Engineer: The target is the slit-like protein from Saccoglossus kowalevskii.

Target sequence: MSWQITLFVYVVPILLMNSGTLKGCPSVCSCEDSDGELNVDCSHGGLSEIPSNIPSDTTRLVLEYNDLTTISEHAFIELYGMVYINLGWNGITEISPSAFAGVTSLTELILHSNELTSLPETVFKELPNLKKLNISHNSLTSLPSEIFHNLTDLTTLDLSYNNLQSLNTSLFNGLYNLLVLRLYDNEITLLPSTIFHSYKTNISECSK

Starting binder: MREFKRVPGGAYKLRIPIEFRIEEDENGNKKVNIFIESKEPVPDAAIDFLVEIARKIAGEDAEIDVKILRLEE

Computed backbone of the complex, before any changes:
Amino acid sequence: MSWQITLFVYVVPILLMNSGTLKGCPSVCSCEDSDGELNVDCSHGGLSEIPSNIPSDTTRLVLEYNDLTTISEHAFIELYGMVYINLGWNGITEISPSAFAGVTSLTELILHSNELTSLPETVFKELPNLKKLNISHNSLTSLPSEIFHNLTDLTTLDLSYNNLQSLNTSLFNGLYNLLVLRLYDNEITLLPSTIFHSYKTNISECSK
Amino acid sequence: MREFKRVPGGAYKLRIPIEFRIEEDENGNKKVNIFIESKEPVPDAAIDFLVEIARKIAGEDAEIDVKILRLEE
């Protein structure tokens, strides 16, 4: 590809981005523009691939209930204004370490109800604004120890309904804004501790 | 199946519903509420582990409430 073609493409997309909301919603999707927020709903589309013609000004993308199996490197590149991605209820087994490159504005990522057994250490490193991460209902057995270290704005982390067997508490280092952590329905192995839990710790029990 | 299964070396497997909720007051003091639903008594090792997680998130001086809801069969 020549440098002139590349330059022409950049100029054309900029001009078309200002009018591009009129160009096309993917035929399998429903697009709604509300006050500068373009919502693209591609749910229940029988999709095996992410549509290549997602409008560049998309802010919310729903790909829920499809047949996606992998999320490729740079799958959302040039979608700079994206704040919400829902990939729930797919058959995703693999996510590239660079799958979310370029979506630095992302605040909510939903990956629940897939078939993930592992995640790359760096998959979330370019998401410093992420507030909500849902990876529940997968088949994760472990997590890289530094996978969440860049997510300093994170308020909600849902790891429930996985097969996590060994959970390093250092996973949660630096998550000082966390408000909700869900870990239920995993297979975490607990080691005996010599540390007593009594320091500023109250335990109460009621029956139901 | 059982919510707690002893494994070799005195370890346990944790399979119960657990949720952490972290609150912060106006002075930056943190409180962690750990919600546990269990049909069986919760072993001290499980509480120690969950408190360790809470300390990583909220700091060593945070107040921690462990709230256990015992479920009938």
């Amino acid at each position: 590809m020549s440098w002139q073609i590349t330059l022409f493409v950049y100029v054309v997309p900029i001009l078309l981005m200002n009018s591009g909301t009129l160009k096309g919603c993917p035929s399998v999707c429903s697009c709604e523009d509300s006050d500068g927020e373009l919502n693209v709903d591609c749910s229940h589309g029988g999709l095996s691939e992410i549509p290549s013609n997602i409008p560049s000004d998309t802010t919310r993308l729903v790909l829920e209930y499809n047949d996606l199996t992998t999320i490729s490197e740079h799958a959302f590149i040039e979608l700079y204004g994206m704040v919400y991605i829902n990939l729930g209820w797919n058959g995703i087994t693999e996510i590239s370490p660079s799958a979310f490159a370029g979506v630095t504005s992302l605040t909510e990522l939903i990956l629940h109800s897939n078939e993930l057994t592992s995640l790359p250490e760096t998959v979330f490193k370019e998401l410093p604004n992420l507030k909500k991460l849902n990876i529940s209902h997968n088949s994760l057995t472990s997590l890289p120890s530094e996978i969440f270290h860049n997510l300093t704005d994170l308020t909600t982390l849902d790891l429930s309904y996985n097969n996590l067997q060994s959970l390093n508490t250092s996973l949660f280092n630096g998550l000082y804004n966390l408000l909700v952590l869900r870990l239920y329905d995993n297979e975490i192995t607990l080691l005996p501790s010599t540390i007593f839990h009594s320091y500023k710790t109250n335990i109460s029990e009621c029956s139901k | 199946m059982r919510e707690f299964k002893r494994v070799p070396g005195g370890a346990y497997k944790l399979r119960i519903p657990i949720e952490f909720r972290i609150e912060e007051d106006e002075n930056g003091n943190k409180k962690v509420n750990i919600f546990i639903e269990s049909k069986e008594p919760v072993p001290d090792a499980a509480i120690d582990f969950l408190v360790e997680i809470a300390r990583k998130i909220a700091g060593e001086d945070a107040e921690i409430d462990v709230k256990i809801l015992r479920l009938e069969e």

Analyst: However plausible, all structures and binding effects here are computed rather than measured.

Engineer: True or false: relative to the starting binder, p.Ile18Val/p.Val66Asn is predicted to favor binding.

Analyst: False; it is predicted to disfavor binding strongly. Binder Ile18 loses its backbone hydrogen bond with target Leu183. Binder Val66 pairs with the backbone of target Asn202 and Ser204 and rests against Ile203, whereas polar Asn66 holds no lasting contact. Two strand pairings suffer together, so neither mutation alone can be blamed.

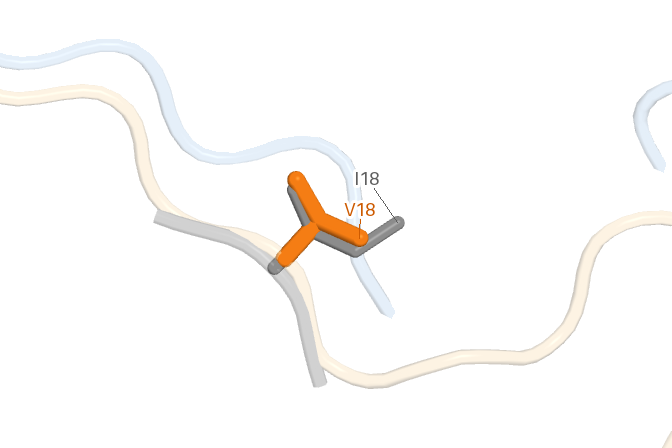
The p.Ile18Val site, old binder overlaid on the new pose, has no target residue near enough to draw; close-ups show old side chains gray, new ones orange and target residues blue. Here and below, any dashes link polar atoms that lie close in one sampled model; a bond that most other predictions lack is treated as absent in the text.

Engineer: Label p.Asp61Gly as a predicted gain, loss or neutral change.

Analyst: A loss. Glycine keeps this binder loop's backbone hydrogen bond to target Lys200 but drops the aspartate's bond to Tyr199. That, or glycine's added flexibility, may explain the cost.

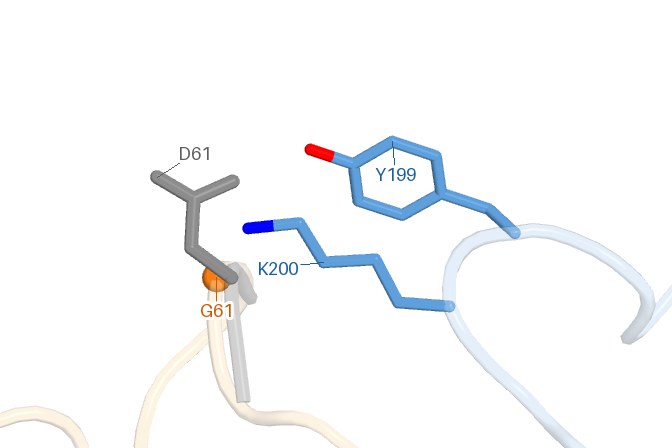
The p.Asp61Gly site with target Tyr199 and Lys200.

Engineer: Identify the expected impact of p.Ile22Leu/p.Leu71Phe on binding strength.

Analyst: Predicted strength decreases. Binder Leu22 keeps isoleucine's contacts with target Leu178 and Leu179, and Phe71 settles against target Lys208, which leucine only grazed. Those contacts don't explain the decline, though binder Ile18 also loses its backbone bond to target Leu183.

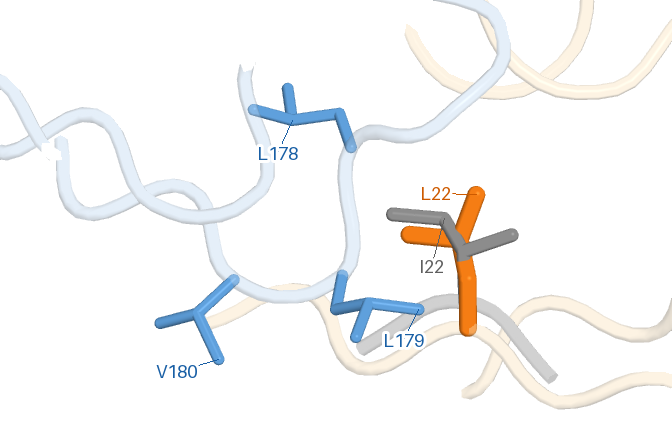
The p.Ile22Leu site with target Leu178, Leu179 and Val180.

Engineer: If p.Glu19Arg/p.Ile57Val were the only difference from the incumbent, would predicted binding remain the same?

Analyst: No, it would decrease. Binder Glu19 forms a salt bridge with target Arg182, and reversing its charge removes that attraction. In the binder's helix, the shorter Val57 still reaches target Leu178 but no longer Phe172. Either change could contribute.

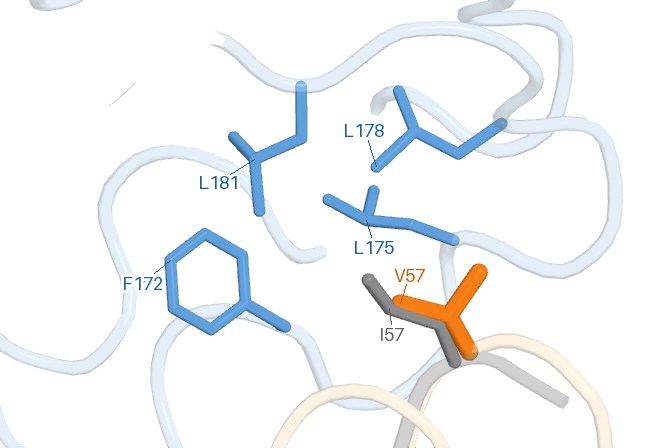
The p.Ile57Val site with target Phe172, Leu175, Leu178 and Leu181.

Engineer: Is the predicted effect of p.Arg15Leu on affinity positive, negative or null?

Analyst: Negative. Leucine at this binder strand position still lies against target Glu187 but cannot replace arginine's salt bridge, suggesting that the charge matters. The starting binder remains the incumbent.

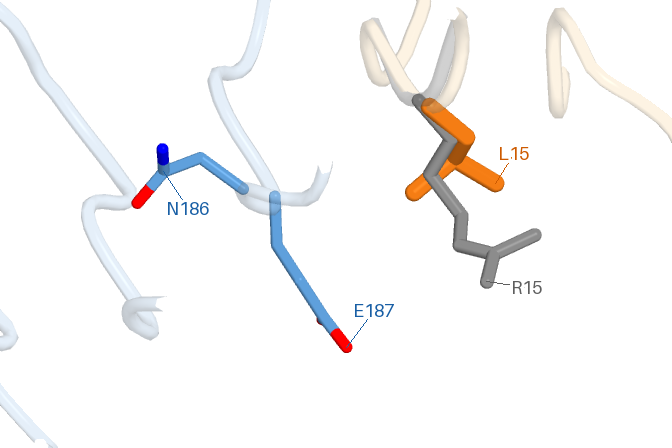
The p.Arg15Leu site with target Asn186 and Glu187.

Engineer: Does p.Ala45Ile/p.Leu50Phe leave predicted binding intact?

Analyst: Yes, and it improves it, making this the incumbent. In the binder's helix, Ala45 meets only target Pro192, while the larger isoleucine also covers Leu190 and Leu191. Position 50 has no stable target contact before or after. Added hydrophobic burial at 45 is a plausible cause, but the round doesn't separate the mutations.

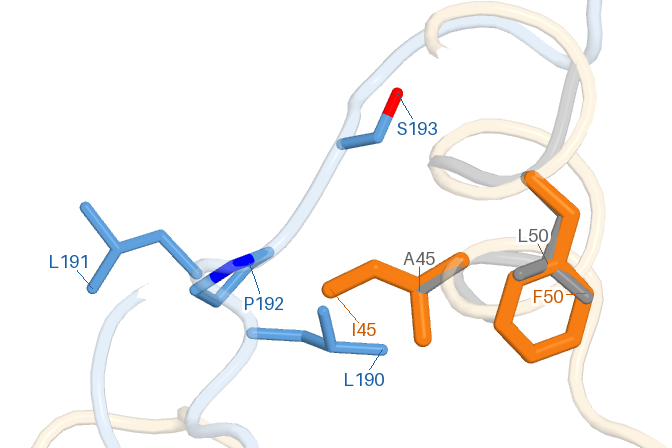
The p.Ala45Ile/p.Leu50Phe sites with target Leu190, Leu191, Pro192 and Ser193.

Engineer: True or false: p.Phe49Ser/p.Arg70His is expected to favor binding over the incumbent.

Analyst: False; predicted binding falls sharply. Binder Phe49 fills a largely hydrophobic patch of target Leu167, Thr169, Ile188 and Leu190, which small, polar serine mostly vacates. Binder His70 keeps the backbone pairing but trades arginine's salt bridge with target Glu205 for a hydrogen bond. Both changes may hurt.

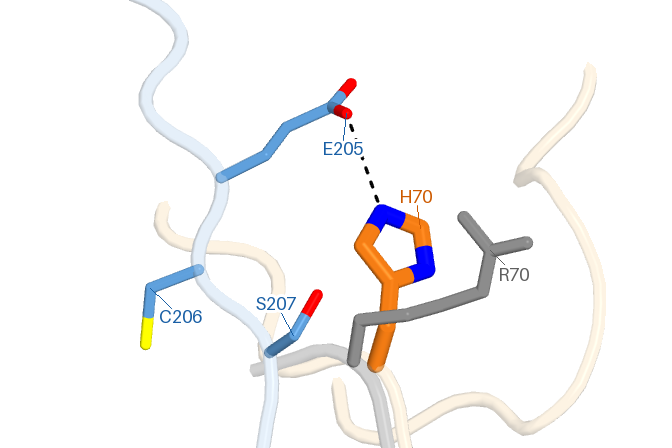
The p.Arg70His site with target Glu205, Cys206 and Ser207.

Engineer: How would you label p.Lys67His: gain, loss or neutral?

Analyst: About neutral in the predictions. Both side chains at this binder strand position merely brush target Ser204, so little seems to be at stake. The incumbent keeps lysine.

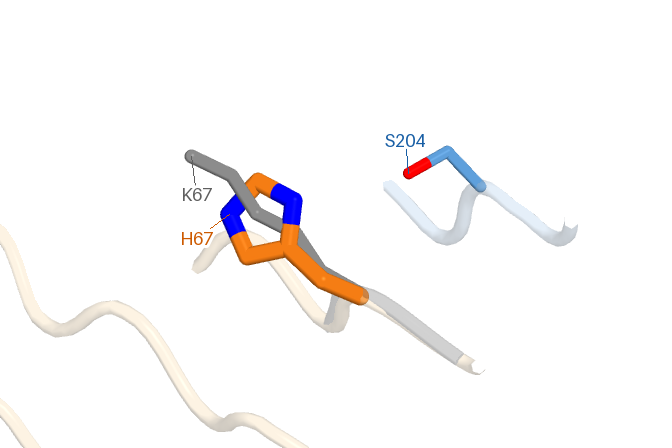
The p.Lys67His site with target Ser204.

Engineer: What is the impact of p.Ile53Ala/p.Ile64Glu on modelled binding strength?

Analyst: It decreases greatly. In the incumbent, binder Ile53 contacts target Thr169 and Phe172, while Ile64 lies against target Thr201 and pairs with the backbone of Lys200 and Asn202. The variant cannot be placed reliably, so its contacts are unknown. Shrinking one hydrophobic side chain and charging another could disrupt the interface or the binder's fold.

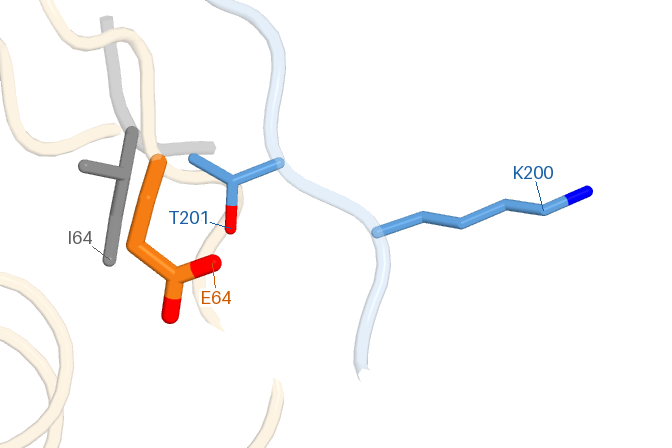
The p.Ile64Glu site with target Lys200 and Thr201.

Engineer: With only p.Glu52Thr/p.Leu69Phe added, would predicted binding stay the same?

Analyst: No, it would drop. Binder Thr52 still touches target Thr169 but lacks glutamate's hydrogen bond to it. Binder Phe69 retains target Cys206 but loses leucine's contact with Lys208. Their shares of the cost are unresolved.

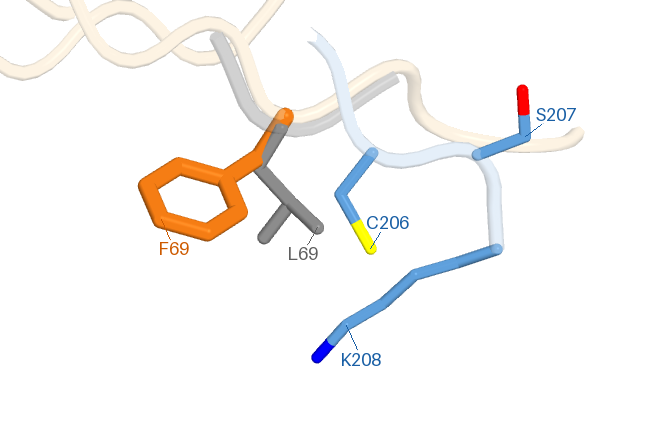
The p.Leu69Phe site with target Cys206, Ser207 and Lys208.

Engineer: Is p.Arg15Gln positive, negative or null for computed affinity?

Analyst: Strongly negative. In this incumbent, binder Arg15 forms salt bridges with both target Asp185 and Glu187; glutamine offers just a hydrogen bond to Glu187. Together with the leucine result, this suggests that the acidic patch wants positive charge, and polarity alone is insufficient.

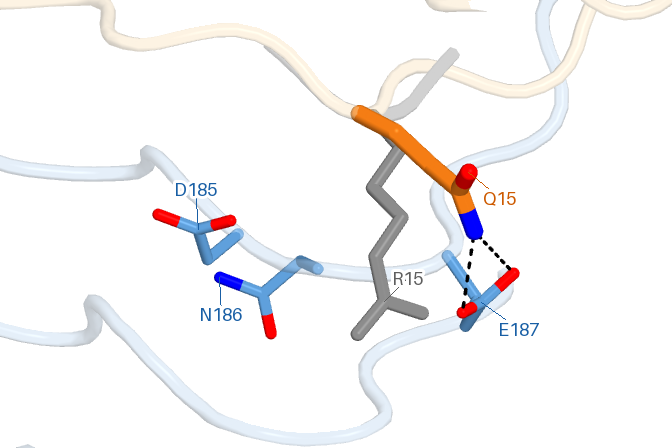
The p.Arg15Gln site with target Asp185, Asn186 and Glu187.

Engineer: Does p.Glu52Tyr leave modelled binding intact?

Analyst: No, it impairs it severely. Tyrosine touches target Thr169 without glutamate's hydrogen bond. Binder Phe49 and Ile53 also lose contact with Thr169, and binder Asp48 loses its bond to the backbone of target His197. The bulky ring may unsettle how the helix sits.

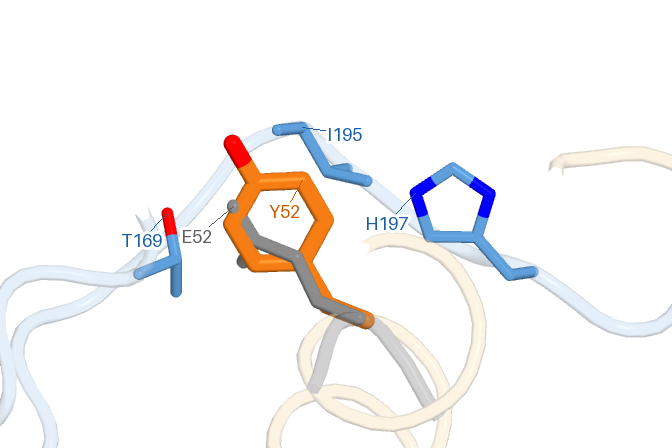
The p.Glu52Tyr site with target Thr169, Ile195 and His197.

Engineer: True or false: p.Ile18Tyr/p.Phe20Pro would favor binding in the model.

Analyst: False; predicted binding is much weaker, and no trustworthy pose emerges. In the incumbent, binder Ile18 and Phe20 pair with the backbone of target Leu183 and Leu181, respectively. Proline lacks an amide hydrogen and fits strands poorly, making it a likely culprit, though tyrosine may contribute.

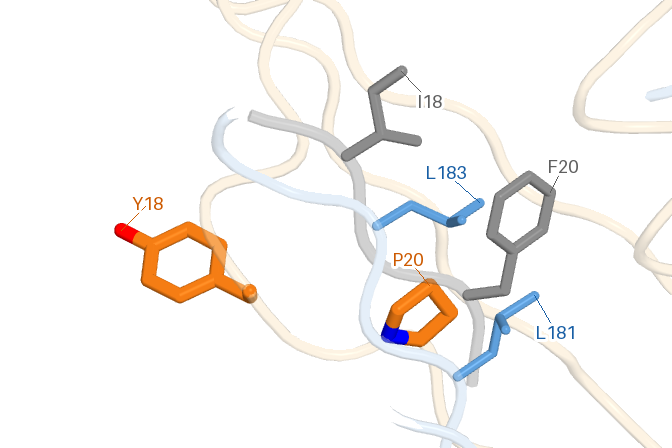
The p.Ile18Tyr/p.Phe20Pro sites with target Leu181 and Leu183.

Engineer: Gain, loss or neutral for p.Ile16Leu/p.Lys56Ala?

Analyst: A predicted gain, and both mutations join the incumbent. Binder loop residue Ile16 only skims the target, whereas Leu16 makes a backbone hydrogen bond with target Asp185, and binder Arg15 gains a bond to that backbone too. Binder Ala56 keeps target Thr169 but gives up Phe172. Binder Glu52 loses its hydrogen bond to Thr169, so that bond appears dispensable. A better-seated loop may outweigh these losses, though neither mutation is isolated.

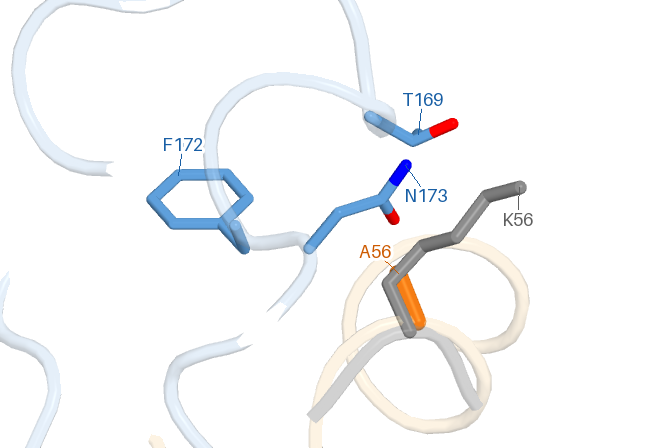
The p.Lys56Ala site with target Thr169, Phe172 and Asn173.

Engineer: Identify the impact of p.Phe4Ile on predicted binding strength.

Analyst: It increases, and the mutation is carried forward. Neither residue in the binder's first strand has a persistent target contact, so the effect is presumably indirect. Binder Arg2 gains a salt bridge with target Asp185, and binder Lys13 shifts from target Glu187 to Thr189. Binder Asp61 loses its bond to target Tyr199, so that bond isn't essential either.

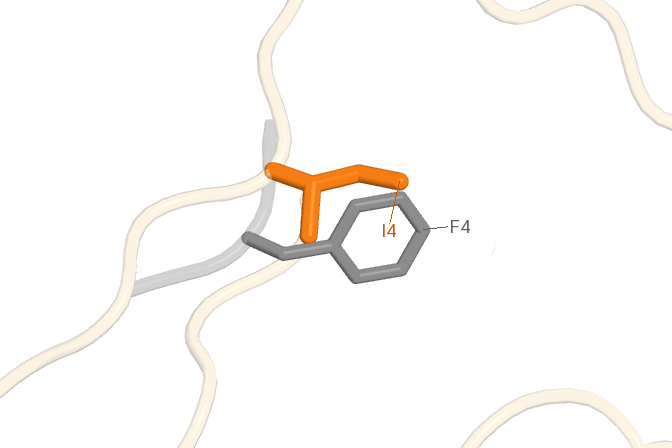
The p.Phe4Ile site, with no target residue near enough to draw.

Engineer: If p.Lys13Thr were the only difference, would expected binding remain the same?

Analyst: Yes, about the same. Binder Lys13 rests against target Thr189; threonine hydrogen-bonds to it and touches Glu187. The extra contacts bring no clear benefit, and lysine stays.

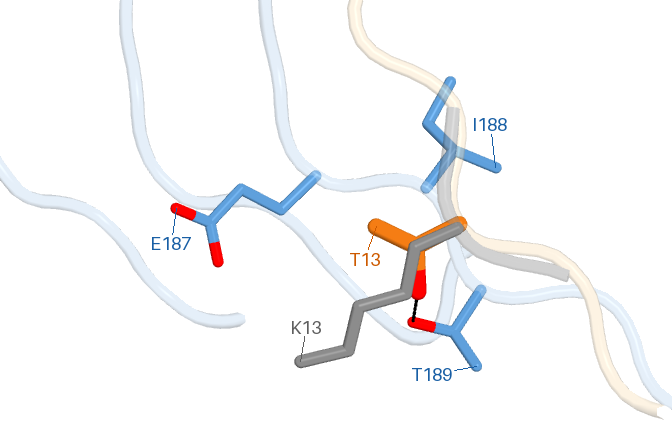
The p.Lys13Thr site with target Glu187, Ile188 and Thr189.

Engineer: Which design comes out best, and what does this target want?

Analyst: The best carries p.Phe4Ile/p.Ile16Leu/p.Ala45Ile/p.Leu50Phe/p.Lys56Ala and is predicted to bind far better than the start, with a confidently modelled interface.

Final binder: MREIKRVPGGAYKLRLPIEFRIEEDENGNKKVNIFIESKEPVPDIAIDFFVEIARAIAGEDAEIDVKILRLEE

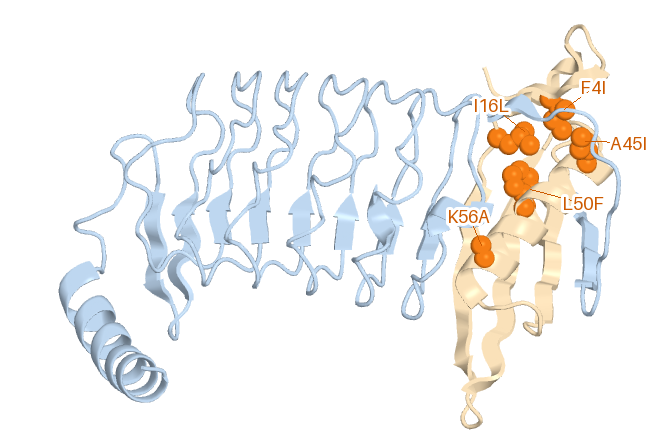
The final complex, with the target pale blue, the binder pale orange and side chains changed from the start as orange spheres.

Analyst: The predictions favor backbone pairing along the target's strands: binder residues 12 to 22 with target Leu179 to Leu190, and binder 64 to 70 with target Lys200 to Lys208. Hydrophobic, strand-friendly residues suit binder positions 18, 20, 22, 64 and 66. The binder's helix supplies large nonpolar side chains, with Ile45 over target Leu190 to Pro192, Phe49 in the patch around Leu167 and Ile188, and Ile53 and Ile57 against Phe172.

They also favor complementary charges: binder Arg15 and Arg2 at target Glu187 and Asp185, binder Glu19 at target Arg182, and binder Arg70 at target Glu205. The support is most direct for Arg15, since most other positions change only in pairs or not at all. Binder positions 13 and 67 tolerate the swaps tried. The predictions argue against neutralizing Arg15, glycine at 61 and tyrosine at 52, and, less directly, against proline in a pairing strand or small or polar replacements for the hydrophobic anchors.